Engineer: What is the target?

Analyst: It is ClpS, the adapter protein of the ATP-dependent Clp protease, from Pelagibacterium. The site spans strands, helices and loops, mixing hydrophobic patches with acidic side chains and exposed backbone.

Engineer: Here is the target sequence: MSDTSTKQRTQTKLKTARPKLHKVILINDDYTPREFVVKVLESVFRLAEPQAESIMMTAHQKGAAVIAVYTKEIAETKADEAIELSQQFGFPLMVTTEPEE

And the starting 86-residue minibinder: NLNDIFTERRVRQLKRNMIRYLNYLKSQVIEALGDDESDLVKKIDELKEKIKKMNYEEVIKYYKEIMKEVAQLIEELKELEEAAAQ

In silico complex, binder last:
Amino acid sequence: MSDTSTKQRTQTKLKTARPKLHKVILINDDYTPREFVVKVLESVFRLAEPQAESIMMTAHQKGAAVIAVYTKEIAETKADEAIELSQQFGFPLMVTTEPEE
Amino acid sequence: NLNDIFTERRVRQLKRNMIRYLNYLKSQVIEALGDDESDLVKKIDELKEKIKKMNYEEVIKYYKEIMKEVAQLIEELKELEEAAAQ
Repeated sequence: MSDTSTKQRTQTKLKTARPKLHKVILINDDYTPREFVVKVLESVFRLAEPQAESIMMTAHQKGAAVIAVYTKEIAETKADEAIELSQQFGFPLMVTTEPEE
Repeated sequence: NLNDIFTERRVRQLKRNMIRYLNYLKSQVIEALGDDESDLVKKIDELKEKIKKMNYEEVIKYYKEIMKEVAQLIEELKELEEAAAQ
């Protein structure tokens, strides 16, 4: 609850001192439909639709966009979930993770 | 292009993710055909080996072509699954 009530951001999981956080990065491709990208961002990353649309458009325009920031394990789990969902729907969505520093 | 979009770390992960997806497609093709020696399985294996041998600069250079080939393989799988359902 505290991570949504006081920190209204995609970077909501910090409660104590931790090792460096990790970004989850959406990489643009020409074959995953924009609407599907938005659905992944909403369902896997629990983003509100306006933010998901903004991130999708940033990836389209710039080639990549930061989806969210988590601890390393969570970032990797979320990236895997996005990739697996994309596989189930037959799309080649590309998601990576990297340290925030 | 060597801009901030395609850092070496991102390219390593893209390479792994491409191979992971091709492994998934291969498993689906084998399931649909009951056969691991089809022309489609061979196409998938050839693309996987080509990607495995690419260095960082080659993955960036051929990113759009690789994704086009992956998309074509996805379509071939869909056609195969439709034919098998009849």

How do they meet?

Analyst: The binder's first helix lies along the target strand from Val95 to Pro99 and the target helix bearing Asp80 and Gln87. Its third helix covers the target loops around Tyr31 and Pro92. All structures and binding outcomes here come from prediction, with no laboratory measurement behind them.

Engineer: Each variant is compared with the parent sequence, the best design so far. What does R9Y/Q13L/Y21F do to the binder?

Analyst: It comes out far behind in the prediction. In the first helix, Arg9 and Gln13 hydrogen-bond to the backbone of target Thr97, and Tyr21 to that of target Phe91. The replacements still touch the target but lose these bonds, a plausible combined cost.

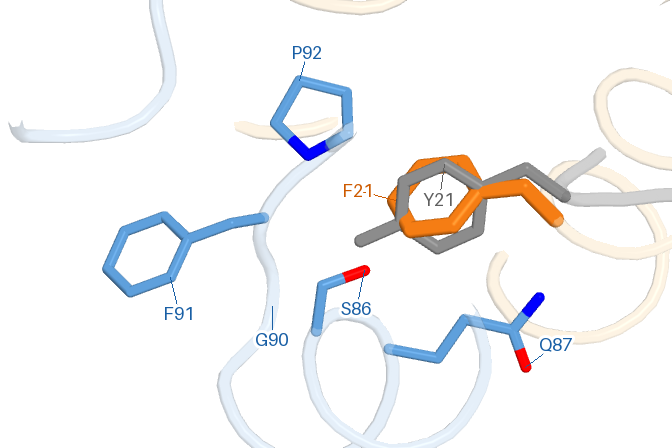
Y21F near target Gln87, Phe91 and Pro92, with the old side chain gray, the new one orange and target residues blue. The close-ups each come from a single predicted structure, whose polar contacts are dashed; the discussion ignores those that don't recur across predictions.

Engineer: And Q13S/R20E?

Analyst: The prediction is about level, so the parent sequence stays. Ser13 touches target Thr96 without reaching the Thr97 backbone, and Glu20 gives up arginine's salt bridges to target Asp80 and Glu84. Those links appear dispensable here.

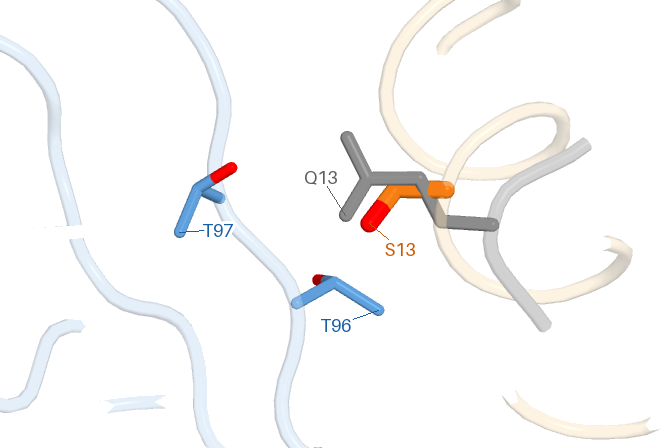
Q13S beside target Thr96 and Thr97.

Engineer: What about D4E/N17R?

Analyst: This variant comes out ahead in the prediction and becomes the parent sequence. Position 4, in the binder's opening loop, has no steady contact either way. Arg17 trades asparagine's hydrogen bond to the target Val95 backbone for a salt bridge with Asp80 and packing against Ile83 and Thr96. A long, positive side chain suits that acidic and hydrophobic patch, though the mutations are not separated.

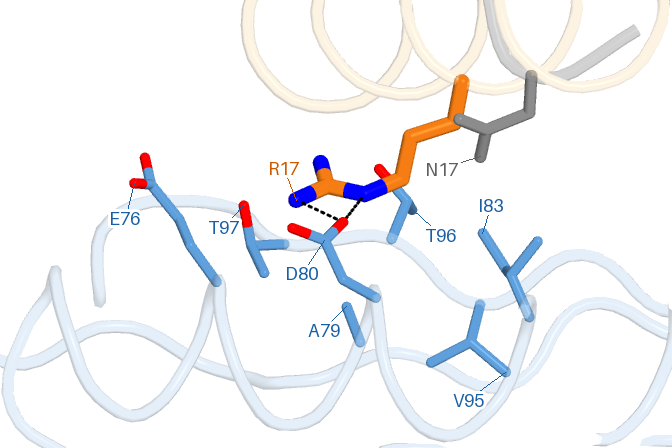
N17R among target Asp80, Ile83, Val95 and Thr96.

Engineer: How does T7V/Y63K fare?

Analyst: It falls far behind. Valine cannot keep the hydrogen bond from the binder's loop residue Thr7 to target Glu98. In the third helix, Lys63 touches target Ile27 as tyrosine does, but a charged chain may cover that hydrophobic spot less well.

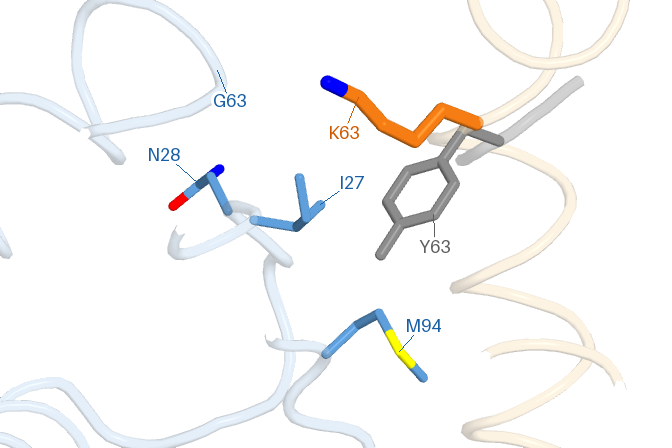
Y63K near target Ile27 and Asn28.

Engineer: And I5V/M18L?

Analyst: Predicted binding hardly changes, and neither mutation is kept. The shorter Val5 only grazes target Ala64, where isoleucine rests, while Leu18 takes over methionine's contact with target Met94. Modest hydrophobic swaps seem tolerated.

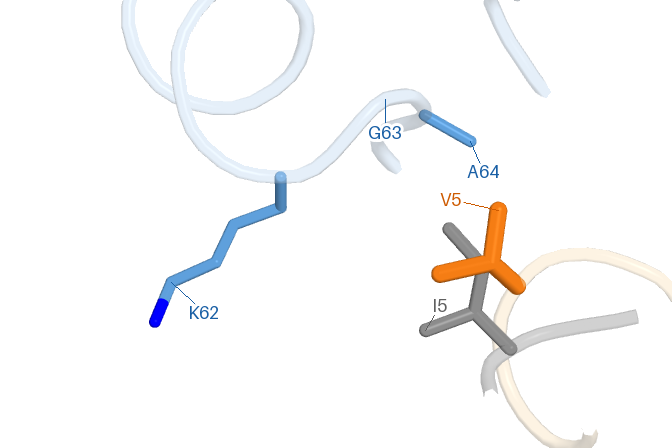
I5V beside target Lys62, Gly63 and Ala64.

Engineer: What happens with K68N/V70A?

Analyst: It comes out far behind, with no reliable binding arrangement predicted. In the parent sequence's third helix, Lys68 lies against target Tyr31 and Val70 against target Pro92. Shortening both may remove support from these loops.

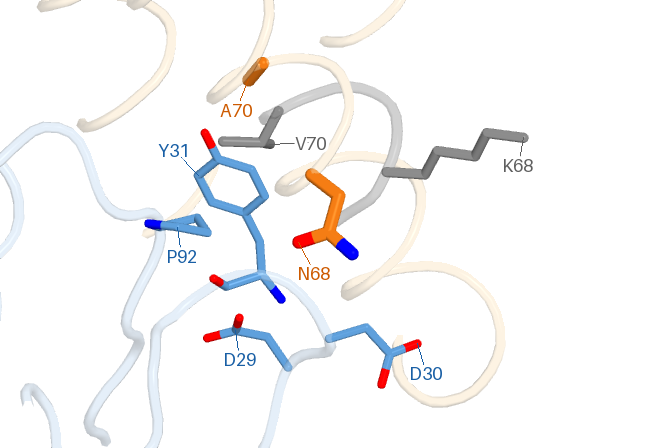
K68N/V70A near target Tyr31 and Pro92.

Engineer: And I5V/L14V/V70M?

Analyst: The prediction puts it ahead, and all three mutations enter the parent sequence. Val5 shifts from target Ala64 to Gly63. Val14 only brushes target Met94 and Thr96, and Met70 target Pro92 and Met94, looser contacts than before, so these do not explain the gain. A small repositioning may help, since binder Arg9 regains a hydrogen bond to the target Thr97 backbone.

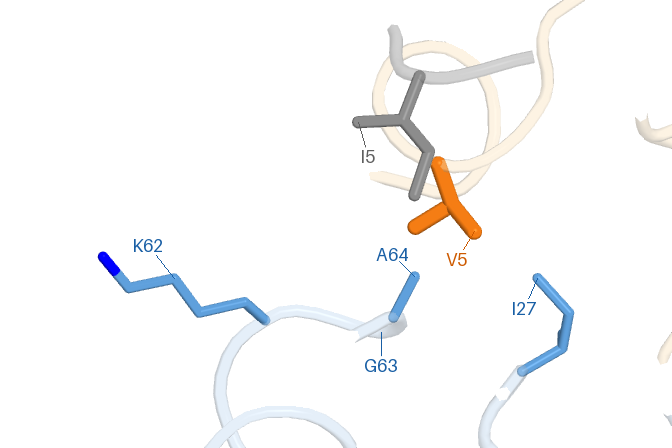
I5V near target Gly63 and Ala64, with the old binder laid onto the new pose.

Engineer: What does R20K/Y63F/K64F do?

Analyst: It lands far behind, and the model cannot place it with confidence. In the parent sequence, Arg20 pairs with target Asp80, Tyr63 hydrogen-bonds to the target Asn28 backbone, and Lys64 skims target Asp30 and Tyr31. Losing the tyrosine hydroxyl or a positive charge near the acidic loop could matter.

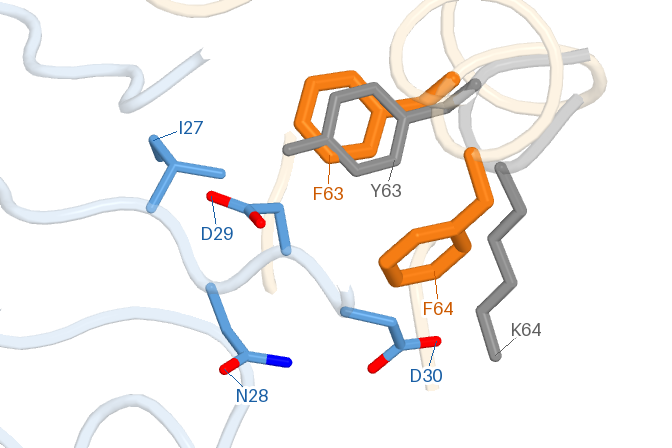
Y63F/K64F near target Ile27, Asn28, Asp29 and Asp30.

Engineer: And V14H/R17E/Y24D?

Analyst: This comes out far behind, without a dependable pose. Glu17 would put a negative charge where arginine pairs with target Asp80, so repulsion is a reasonable guess. The variant also brings polar histidine near target Met94 and removes the Tyr24 ring from target Gln87.

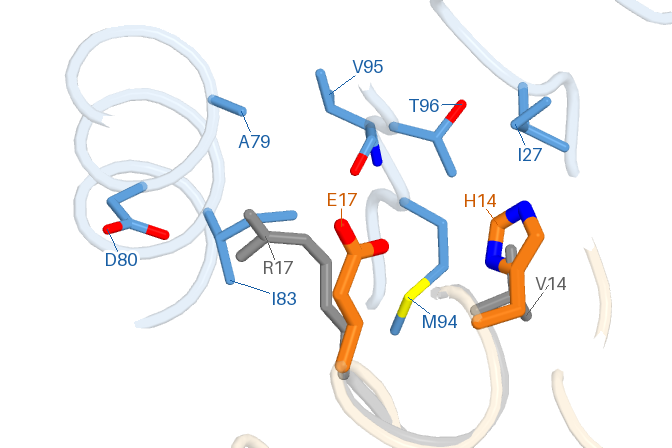
R17E/V14H near target Asp80, Ile83 and Met94, with the variant laid onto the earlier design's pose.

Engineer: How about V5H/K64Y?

Analyst: The prediction leaves it far behind. Both side chains gain hydrogen bonds, His5 to the target Lys62 backbone and Tyr64 to target Asn28. However, binder Arg9 loses its bond to target Thr97, and binder Met18 leaves target Met94. New contacts at the edges may disturb the middle.

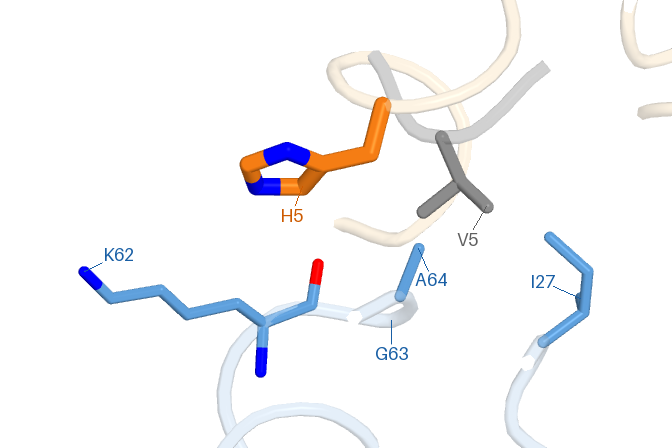
V5H beside target Lys62, Gly63 and Ala64.

Engineer: And R10K/R17Q/K78H?

Analyst: It comes out behind. Lys10 preserves the salt bridge to target Glu98. Gln17 keeps the parent arginine's contacts with target Ile83 and the Val95 backbone, but not its salt bridge to Asp80. In the third helix, His78 loses touch with target Gly90. The missing charge pair is a plausible contributor.

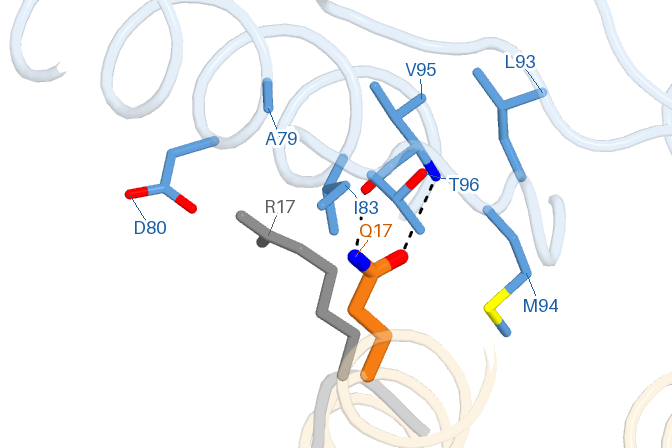
R17Q among target Asp80, Ile83, Met94 and Val95.

Engineer: What about R20F/Y21F?

Analyst: The variant ends up behind the parent sequence. Phe20 swaps the salt bridge to target Asp80 for contact with Gln87. Phe21 keeps its packing but lacks the hydroxyl that bonds to the target Phe91 backbone. Since R20E is tolerated in an earlier pair, the hydroxyl is the likelier loss.

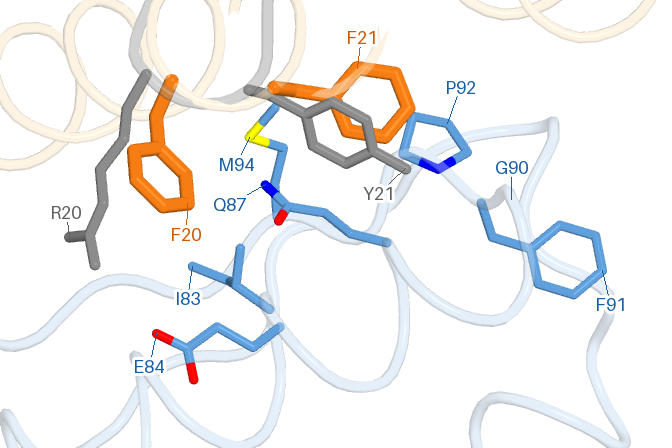
Y21F/R20F near target Gln87, Phe91 and Pro92.

Engineer: And R20M/Y24W/A71M?

Analyst: It finishes roughly even and is not carried forward. Met20 loses the salt bridge to target Asp80, Trp24 keeps a ring on target Gln87, and Met71 extends from target Tyr31 to Pro92. Binder Arg16 and Arg17 gain salt bridges to target Glu76, perhaps offsetting lost hydrogen bonds to its Thr97 backbone.

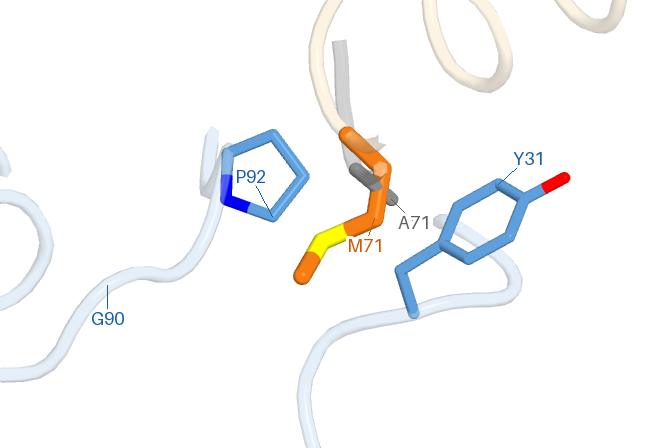
A71M near target Tyr31 and Pro92.

Engineer: How does V5E/M18Y/R20P do?

Analyst: It drops far behind, with no trustworthy complex predicted. It puts a charge where valine meets target Gly63 and a bulky ring where methionine meets target Met94. Proline removes the salt bridge at position 20 and may also distort the first helix.

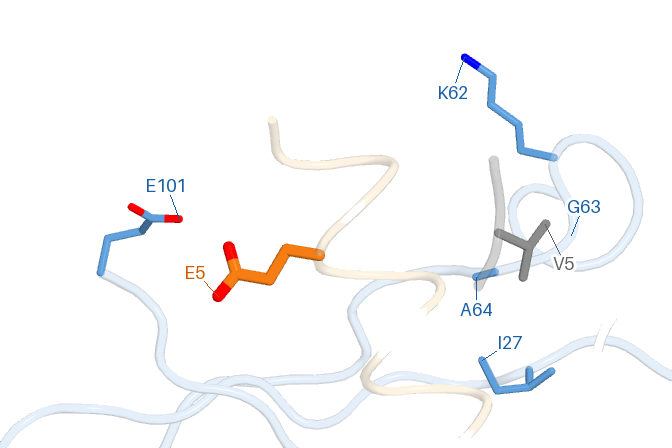
V5E near target Gly63 and Ala64, with the variant laid onto the earlier design's pose.

Engineer: And K64W/K68Q/I74Q?

Analyst: The prediction places it far behind. Trp64 gains contact with target Asp29 and Asp30, but Gln68 hardly reaches target Tyr31. Gln74 retains only target Gly90, whereas isoleucine also covers Phe91 and Pro92. A polar side chain probably suits that hydrophobic loop poorly.

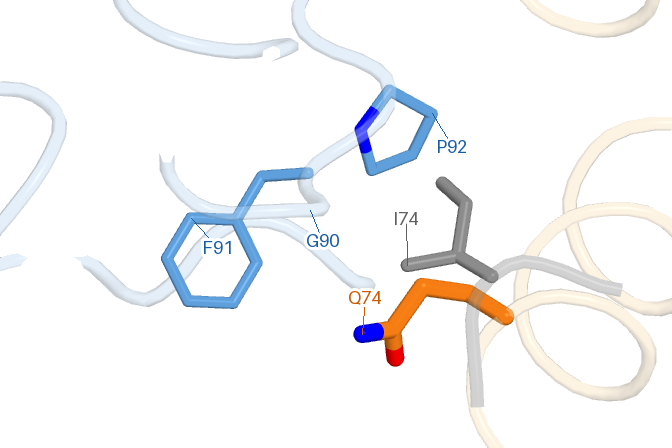
I74Q beside target Gly90, Phe91 and Pro92.

Engineer: What does Y21F/Y24F do?

Analyst: It comes out far behind in the prediction. Both rings stay against target Gln87, but position 21 loses its hydrogen bond to the target Phe91 backbone, and binder Met18 slips off target Met94. Only hydroxyls are removed, and the lost bond points toward Tyr21, although Y24F may contribute.

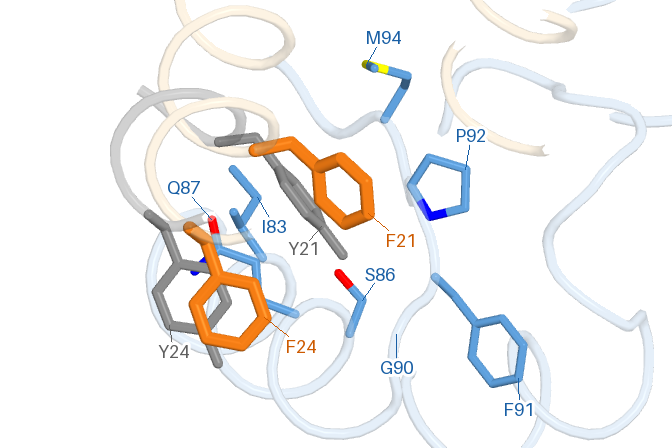
Y21F/Y24F near target Gln87, Gly90, Phe91 and Pro92.

Engineer: And M18F/M67N/K68S?

Analyst: It trails far behind. Phe18 still meets target Met94. In the third helix, Met67 spans target Asp29, Tyr31, Pro92 and Met94, whereas Asn67 reaches only Tyr31, which Ser68 scarcely touches. Short polar side chains probably leave this area underfilled.

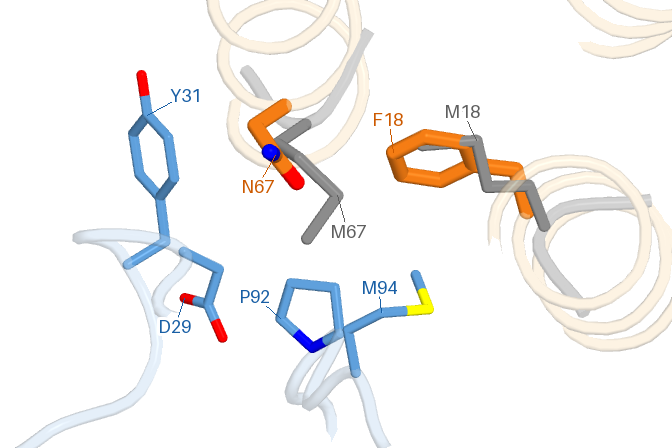
M67N/M18F among target Asp29, Tyr31, Pro92 and Met94.

Engineer: How about R10N/Y21M/Y24M?

Analyst: This one comes out behind. Asn10 replaces the salt bridge to target Glu98 with a hydrogen bond and leaves target Ile25. Met21 still touches target Pro92 but loses the Phe91 backbone bond, while Met24 lies against target Glu84 and Gln87. The substitute contacts apparently compensate only in part.

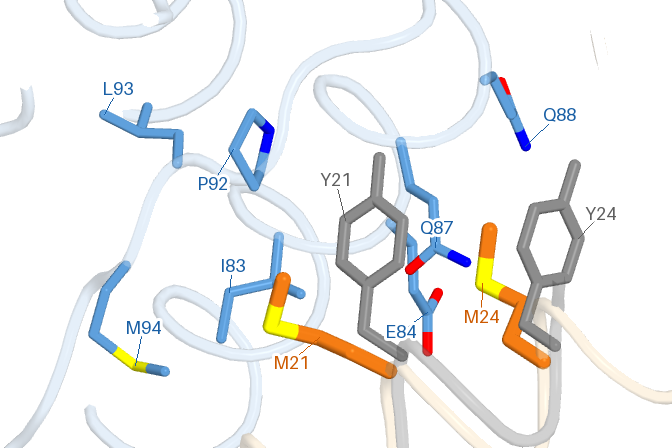
Y21M/Y24M near target Ile83, Glu84, Gln87 and Pro92.

Engineer: And R9S/Q13L/R17F?

Analyst: The prediction has it far behind. Ser9 loses steady contact, and Leu13 cannot hydrogen-bond to the target Thr97 backbone as glutamine does. Phe17 packs against target Ile83, Leu93 and Met94, but forfeits the links to Asp80 and the Val95 backbone. Hydrophobic contact seems unable to replace so much polar pairing.

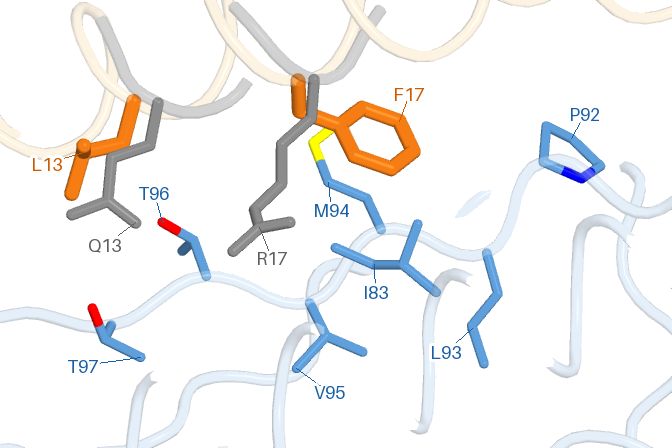
R17F/Q13L near target Ile83, Met94, Val95, Thr96 and Thr97.

Engineer: Which design is best overall?

Analyst: The one carrying D4E/I5V/L14V/N17R/V70M comes out far ahead of the start in the prediction, with a confidently modelled interface. Its sequence is: NLNEVFTERRVRQVKRRMIRYLNYLKSQVIEALGDDESDLVKKIDELKEKIKKMNYEEVIKYYKEIMKEMAQLIEELKELEEAAAQ

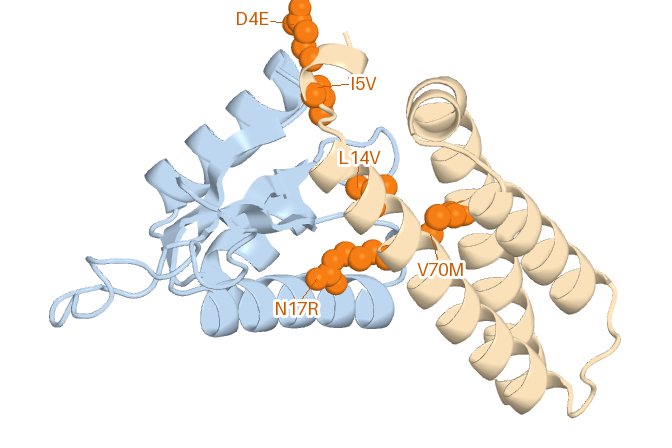
The final complex, with the target pale blue, the binder pale orange and side chains that differ from the start as orange spheres.

Engineer: What does this target want from a binder?

Analyst: On the first helix, the predictions favor arginine at 17 for target Asp80 and Ile83, tyrosine at 21 for the target Phe91 backbone, and a positive charge at 10 for target Glu98. Methionine or leucine at 18 suits target Met94. Binder Arg9 and Gln13 follow the target strand at Thr97, though their hydrogen bonds can sometimes be spared.

On the third helix, they favor Tyr63 near target Asn28, hydrophobic Met67 and Ile74 around target Pro92, and the long Lys68 against target Tyr31. Position 20 can do without its salt bridge.

They argue against stripping the hydroxyl from position 21 or the positive charge from 17, putting aromatic rings at 64, and placing shorter or more polar side chains at 67, 68 and 74. Every variant combines mutations, so each preference remains an inference.